Designing a minibinder against SsrA-binding protein

The target is SsrA-binding protein, which works with tmRNA to rescue stalled bacterial ribosomes. The site spans helices, strands and loops, and combines hydrophobic side chains, exposed backbone and charged residues.

Target sequence: MAKSKPKDNALAQNRKARHDYNILETYEAGIALTGTEIKSVRASRINLKDGFAQVKNGEVWLMNVHISLYDQGNIFNHDPLRNRKLLLHKKEIKHLSEETQKKGITIVPLKVYIKNGFAKVLIGIAQGKHVYDKRETIKRRDQEREIRRTLKNYG

Starting 68-residue minibinder: DDDDDYYERPYRWLKNMMLPEFLAKLKPPAAKKLVAKLQKLIEAGDFKAVYNYWKKNGEKLYAYMDEQ

The predicted pose of the binder on its target:
Amino acid sequence: MAKSKPKDNALAQNRKARHDYNILETYEAGIALTGTEIKSVRASRINLKDGFAQVKNGEVWLMNVHISLYDQGNIFNHDPLRNRKLLLHKKEIKHLSEETQKKGITIVPLKVYIKNGFAKVLIGIAQGKHVYDKRETIKRRDQEREIRRTLKNYG
Amino acid sequence: DDDDDYYERPYRWLKNMMLPEFLAKLKPPAAKKLVAKLQKLIEAGDFKAVYNYWKKNGEKLYAYMDEQ
Repeated sequence: MAKSKPKDNALAQNRKARHDYNILETYEAGIALTGTEIKSVRASRINLKDGFAQVKNGEVWLMNVHISLYDQGNIFNHDPLRNRKLLLHKKEIKHLSEETQKKGITIVPLKVYIKNGFAKVLIGIAQGKHVYDKRETIKRRDQEREIRRTLKNYG
Repeated sequence: DDDDDYYERPYRWLKNMMLPEFLAKLKPPAAKKLVAKLQKLIEAGDFKAVYNYWKKNGEKLYAYMDEQ
């Protein structure tokens, strides 16, 4: 029996992402969490619904993933929406960087679980199911980039 | 080979993020003993040994953190 394989014991799943996207490839990543975050995740107090990942400076960052505060422990809190570094192989990071340069491609978290003492997230290279909606999103991203370039040149 | 790369990232997470938190927060003598051994392995820089130690003992350390 392969004890190291991901199992159906997911602590959280992202059903919206699986509905909204075609998942082209998946990768198992560790998540660099604090102790209070790990406690919340082990209690299934994590929301993946609007999460995404980005590659920046050779690292992959999990963004917009809510890990609930520990209310009963009003002594110590984490930022529930902080960006979190993913623990991936260098080759995987390179591939993700290349894929996210393509228009209409994003990285989404699909599920979270514990494996051998590690908090793990299954991430997917995702393509939206409606081509026309993706074209509008790409146009807005390009416009934002152009506006930023214009503002930078106002020096 | 990718084996060293596979073990190095968990090592860095444990060294830079979890170990400082364990040293600051875990008080029971049994937990401190587990953390001290983790610290020694991290200081030796043996990525695979740290990984295997965490695989064996990580859930127990989480349990101590839950009690805090």

All structures here are modelled, and every effect on binding comes from a calculation on the interface rather than an experiment.

The binder uses its first and third helices. On helix 1, Arg9 forms a salt bridge with target Glu59, while Trp13 lies against target Ala32, Ile38, Leu87 and Phe118. Helix 3 runs past target Asn116, Gly117, Phe118 and Arg42. Each mutant is made from and compared with the current lead, initially the starting design.

1. Tyr51Ile, in binder helix 3, is predicted to be very harmful. The tyrosine rests against target Phe118, and with isoleucine the binder has no reliable placement. A shorter, branched side chain probably cannot reproduce the contact between the two aromatic residues. Tyr51 stays.

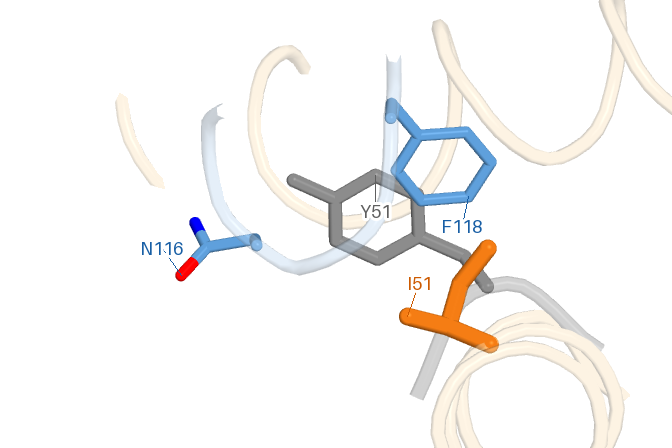
Tyr51Ile beside target Asn116 and Phe118, with the old side chain gray, the new one orange and target residues blue. Dashes in these pictures mark polar contacts in a single prediction; the text counts only contacts that most of the models share.

2. With Tyr6Ile in helix 1 and Lys55Phe and Glu59Ile in helix 3, predicted affinity falls sharply. Originally, binder Tyr6 touches target His89, Lys55 lies against target Asn116, and Glu59 grazes target Gly117. All three replacements remove polar groups, but the mutant cannot be positioned with confidence, so the damage cannot be traced to any one. None is kept.

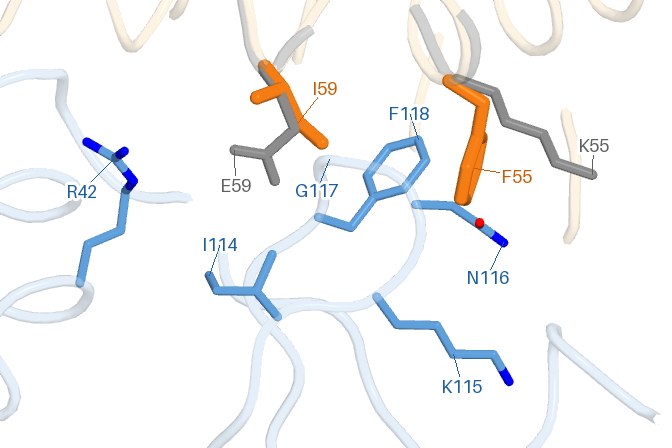
Lys55Phe and Glu59Ile overlaid on the earlier pose, near target Arg42, Asn116 and Gly117.

3. Met18Thr, in helix 1, comes out far behind in the prediction. Methionine reaches target Ile38 with a long, flexible, nonpolar side chain. Threonine is shorter, more polar and less suited to a helix, any of which could explain why no dependable complex emerges. The starting design remains the current lead.

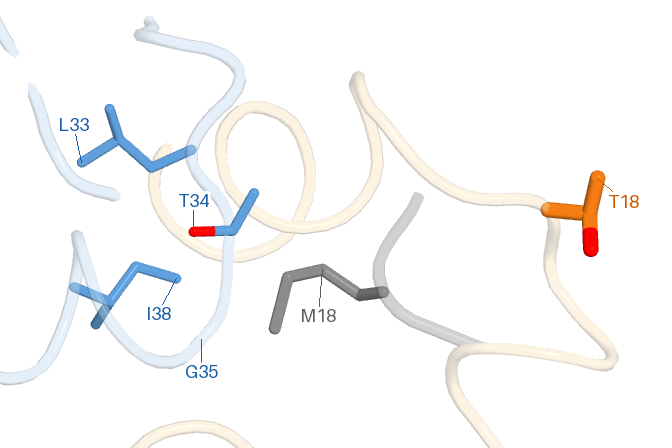
Met18Thr overlaid on the earlier pose, near target Leu33, Thr34, Gly35 and Ile38.

4. Tyr62Trp, in helix 3, is predicted to be helpful. Tryptophan keeps the tyrosine's packing against target Ile38 and Gly117 and its hydrogen bond to the Gly117 backbone, while giving up contact with Arg42. Elsewhere, binder Asp5 gains packing against target Lys90, and binder Met18 against target Thr34. The larger ring may seat the binder more snugly. This becomes the current lead.

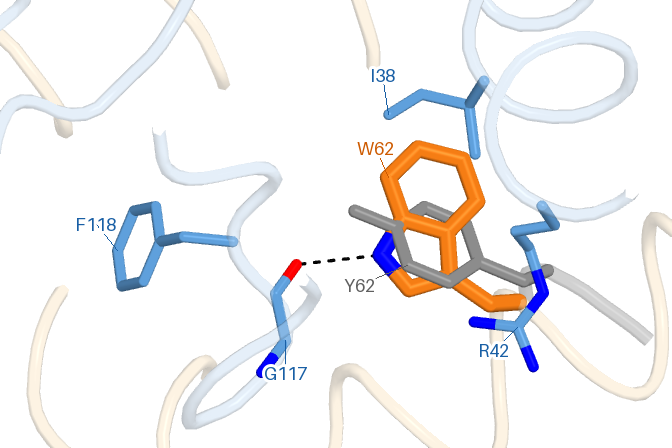
Tyr62Trp among target Ile38, Arg42, Gly117 and Phe118.

5. Predicted affinity is much lower with Asp3Glu in helix 1 plus Glu59Leu and Asp66Glu in helix 3. Binder position 3 has no lasting target contact either way, and position 66 keeps its salt bridge to target Arg42. Leu59 still touches target Gly117 but lacks the glutamate's hydrogen bond to that backbone and its salt bridge to Arg42. Losing these with little in return may contribute, though no replacement is isolated. The mutant is dropped.

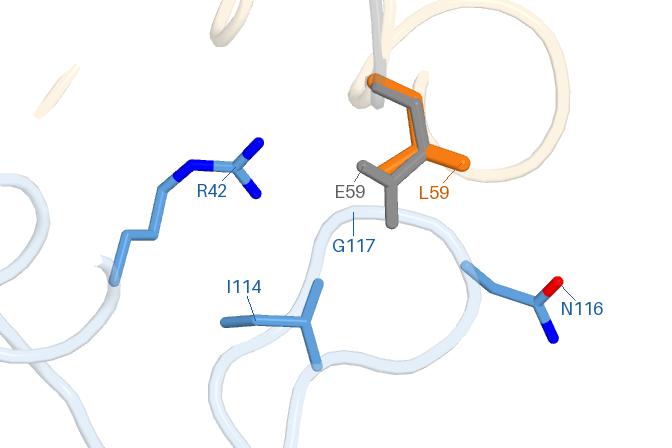
Glu59Leu beside target Arg42, Ile114, Asn116 and Gly117.

6. Combining Asp3Glu, Met65Leu and Asp66Glu is predicted to be harmful. Near the end of helix 3, Met65 only brushes target Lys39, whereas Leu65 rests on target Gly35 and hydrogen bonds to Lys39 through its own backbone. Binder Glu66 preserves the salt bridge to target Arg42, and Glu3 finds no steady partner. These contacts do not explain the decline, and the current lead stands.

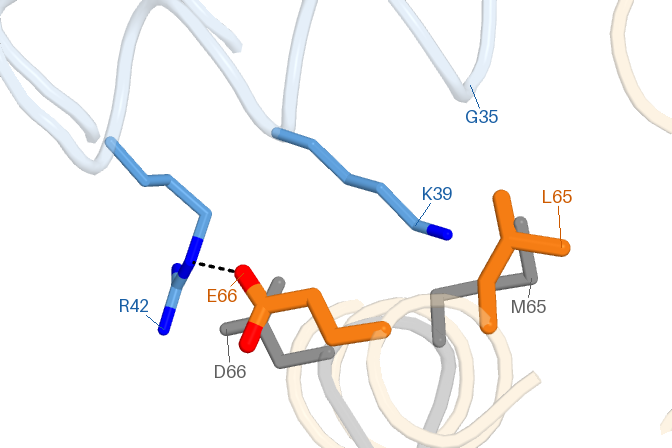
Asp66Glu and Met65Leu with target Gly35, Lys39 and Arg42.

7. Trp54Asn, in helix 3, makes predicted affinity fall steeply. The tryptophan covers target Gly117 and Phe118 and hydrogen bonds to the Gly117 backbone. Asparagine can also donate a hydrogen bond, but probably lacks the reach and broad nonpolar face needed here. The mutant has no trustworthy binding arrangement, so Trp54 stays.

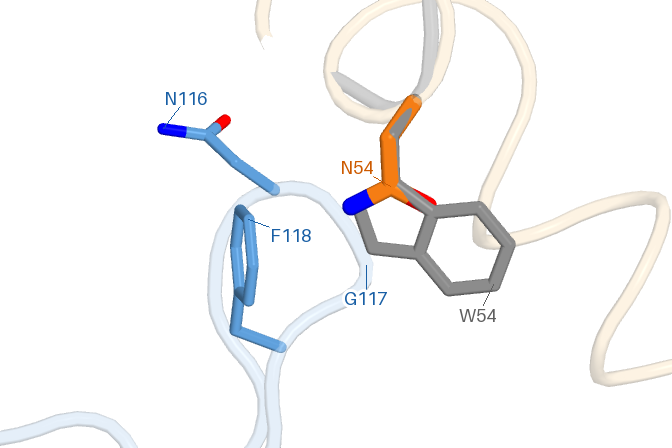
Trp54Asn overlaid on the earlier pose, beside target Asn116, Gly117 and Phe118.

8. Asp3Glu alone is predicted to be harmless, leaving affinity about level. Neither acid holds a steady target contact from this spot at the start of helix 1, so an extra methylene with the same charge plausibly matters little. The replacement is not carried forward.

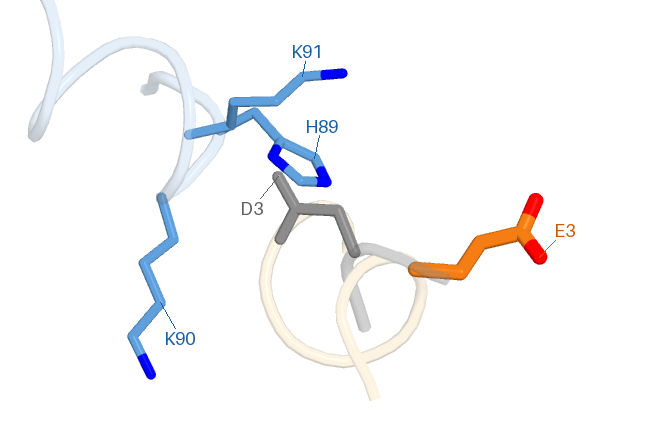
Asp3Glu with target His89, Lys90 and Lys91.

9. With Pro10Val and Lys25Val in helix 1 and Asp66Glu in helix 3, predicted affinity rises sharply. Val10 touches target Phe118 as proline did, Val25 gives up a faint contact with target Thr36, and Glu66 still pairs with target Arg42. Binder Tyr6 gains packing against target Leu87 and Leu88, while Asp5 loses its hydrogen bond to the target Lys90 backbone. Proline lacks the amide hydrogen that helices use, so replacing it may let helix 1 settle better, although the credit belongs to the set. All three enter the current lead.

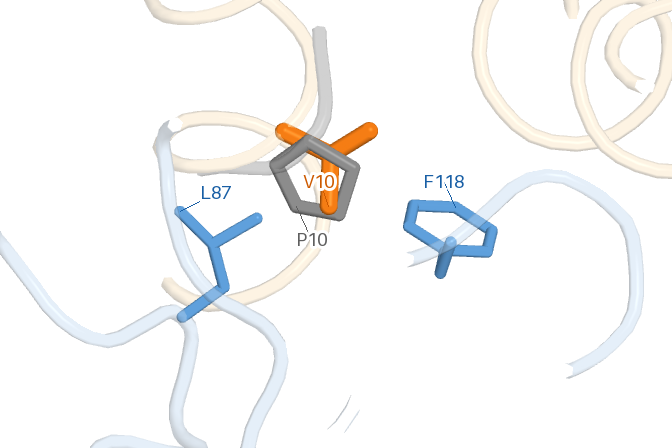
Pro10Val beside target Leu87 and Phe118.

10. Glu59Leu with Ala63Asp, both in helix 3, comes out ahead in the prediction. Leu59 loses the glutamate's hydrogen bonds to the backbone of target Asn116 and Gly117 and only skims the surface. Asp63 forms a salt bridge to target Arg42, where alanine had no steady contact. Binder Trp62 loses its hydrogen bond to target Gly117 but gains packing against Ile114 and Phe118, and binder Met18 regains target Ile38. Glu59Leu also appeared in mutant 5, so its effect may depend on its neighbors, with the new acid perhaps compensating here. Both replacements are kept.

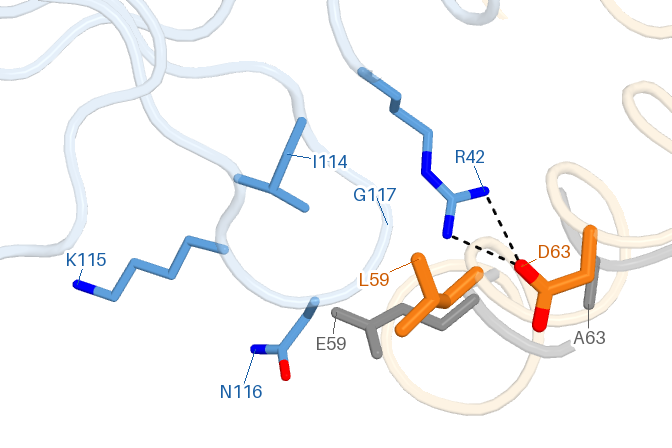
Glu59Leu and Ala63Asp near target Arg42, Ile114, Asn116 and Gly117.

11. Lys32Gln in helix 2, together with Trp54Asn, is predicted to be very harmful. Binder Lys32 has no regular contact with the target, whereas Trp54 engages target Gly117 and Phe118. No reliable complex is found, and given mutant 7, the missing tryptophan is the likelier cause. Neither replacement is kept.

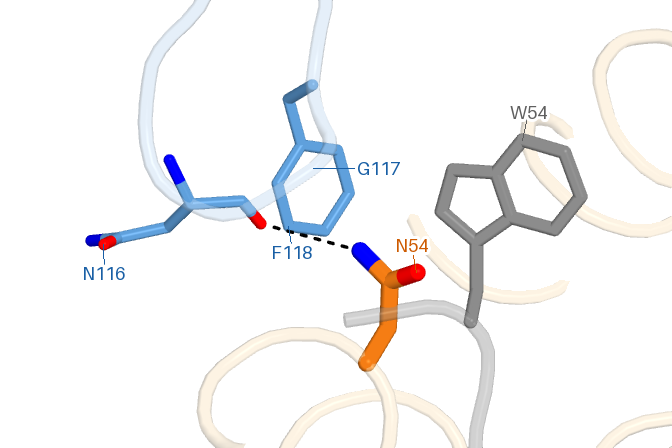
Trp54Asn with target Asn116, Gly117 and Phe118.

12. Val10Lys, Leu59Glu and Trp62Tyr together leave predicted affinity far lower. Lys10 still touches target Phe118 but brings a positive charge close to target Lys120. Tyr62 hydrogen bonds to the target Gly117 backbone yet loses the tryptophan's packing against Ile114, Phe118 and Ala119. Binder Tyr6 and Arg9 also lose target Leu87. Repulsion and reduced packing plausibly outweigh the salt bridge that binder Glu59 makes with target Arg42, though their shares are unknown. The current lead is unchanged.

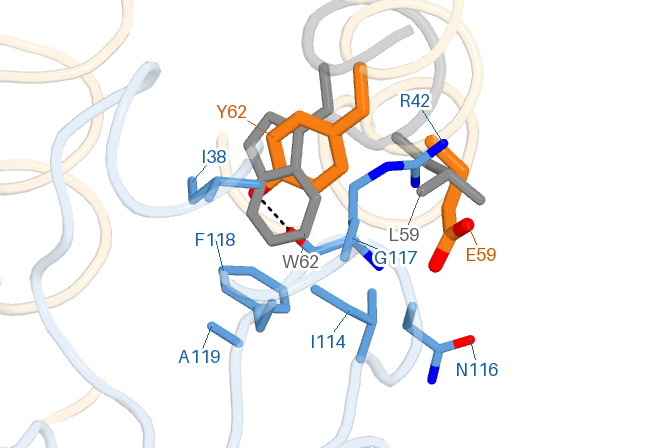
Trp62Tyr and Leu59Glu among target Ile38, Arg42, Ile114, Gly117, Phe118 and Ala119.

13. Asp5Pro with Glu21Gln, both in helix 1, comes out behind in the prediction. Pro5 keeps contact with target Lys90, while binder Asp4 takes over from Asp2 at target His89 and Lys90, and Asp2's hydrogen bond to the target Lys91 backbone disappears. Gln21 retains the hydrogen bond to the backbone of target Gly35 but loses the one to Thr36. A carboxylate may suit that backbone better, or proline may disturb the helix. The pair is dropped.

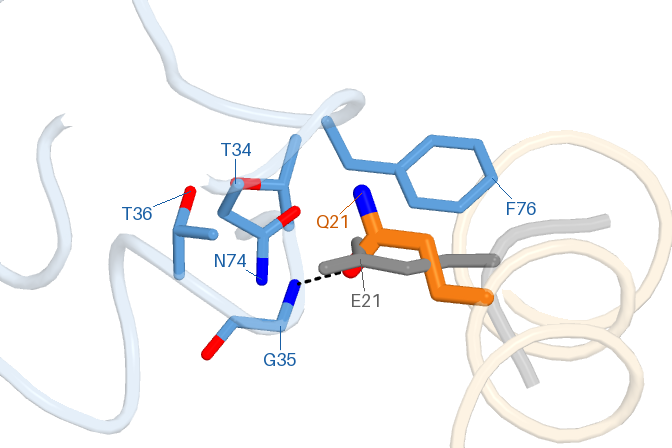
Glu21Gln near target Thr34, Gly35, Thr36 and Phe76.

14. Predicted affinity falls a long way with Lys15Arg in helix 1 plus Trp54Asn. The first replacement conserves charge at a position with no steady target contact. The second again removes the ring lying against target Gly117 and Phe118, and probably explains why the binder's placement becomes uncertain. The current lead stays.

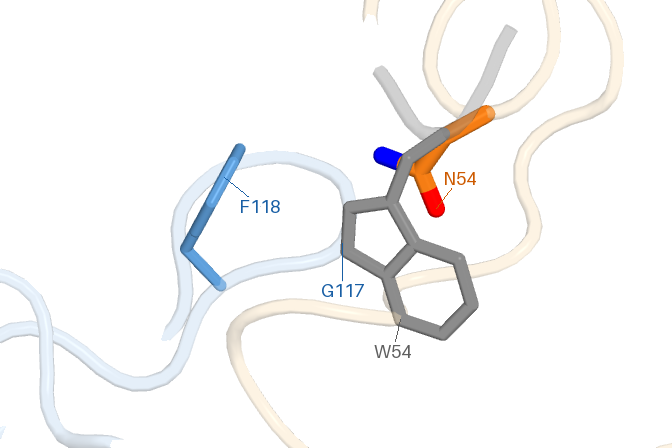
Trp54Asn from this mutant, overlaid on the earlier pose beside target Gly117 and Phe118.

15. Trp54Asn alone, now on the current lead, is predicted to be severely harmful and is discarded. Again there is no convincing bound arrangement, so this replacement suffices to account for mutants 11 and 14. The gains since mutant 7 apparently cannot substitute for the tryptophan's packing and backbone hydrogen bond.

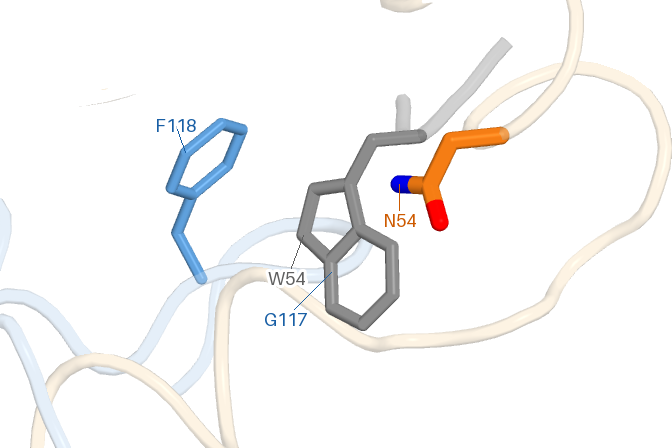
Trp54Asn superimposed on the earlier pose, with target Gly117 and Phe118.

16. Trp54Gln with Trp62Phe comes out far behind in the prediction. Both helix 3 tryptophans contact target Gly117 and Phe118, and Trp62 also reaches target Ile38, Arg42, Ile114 and Ala119. Glutamine is longer than asparagine but still has no ring, and phenylalanine offers less surface than tryptophan. The complex cannot be modelled confidently, nor the two effects separated. Both tryptophans stay.

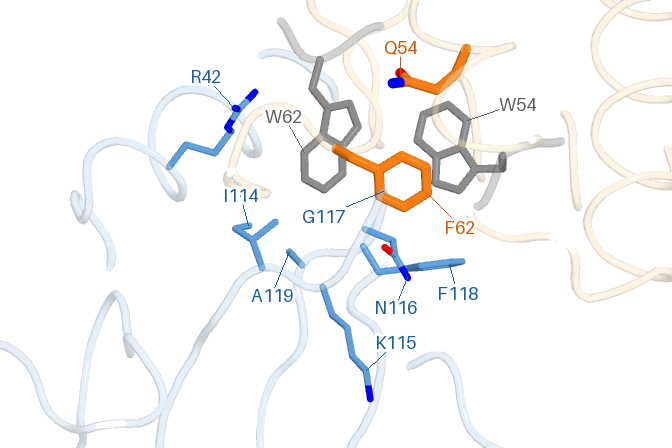
Trp62Phe and Trp54Gln overlaid on the earlier pose, near target Arg42 and Ile114 through Ala119.

17. Met65Leu, in helix 3, is predicted to be harmless, with no clear change in affinity. Leucine touches target Gly35 as methionine now does, and adds a hydrogen bond from its backbone to target Lys39. Meanwhile, binder Glu21 loses its bond to the target Thr36 backbone, so the changes may cancel. Met65 is retained.

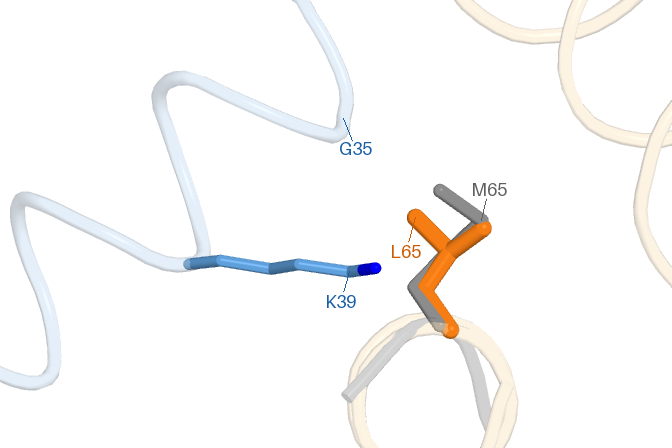
Met65Leu beside target Gly35 and Lys39.

The best design overall is mutant 10, carrying Pro10Val, Lys25Val, Glu59Leu, Tyr62Trp, Ala63Asp and Asp66Glu. Its interface is modelled with confidence, and its predicted affinity is far higher than at the start.

Final sequence: DDDDDYYERVYRWLKNMMLPEFLAVLKPPAAKKLVAKLQKLIEAGDFKAVYNYWKKNGLKLWDYMEEQ

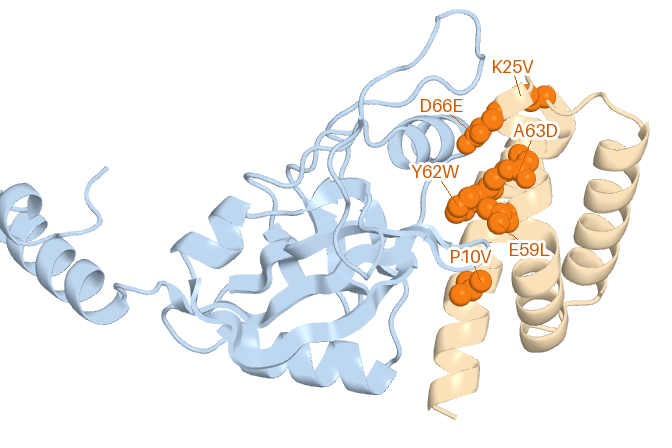
The final complex, with the target pale blue, the binder pale orange and side chains that differ from the start as orange spheres.

The predictions favor large aromatic side chains around target Gly117 and Phe118: binder Tyr51, Trp54 and Trp62. They also favor the long, nonpolar Met18 against target Thr34 and Ile38. Single replacements support each of these choices. Binder Arg9, Trp13 and Met17 sit in the interface too, but their tolerance is untested.

Evidence from combined replacements is less certain. It favors valine at binder position 10, glutamate at 21 facing the backbone of target Gly35 and Thr36, and acids at 63 and 66 beside target Arg42. Binder positions 3 and 65 each tolerate a conservative replacement made alone.

The predictions argue against smaller side chains at binder positions 18, 51 and 54 and, more tentatively, against positive charge near target Lys120. An added hydrogen bond or salt bridge does not reliably raise predicted affinity, especially when aromatic packing is lost along the way.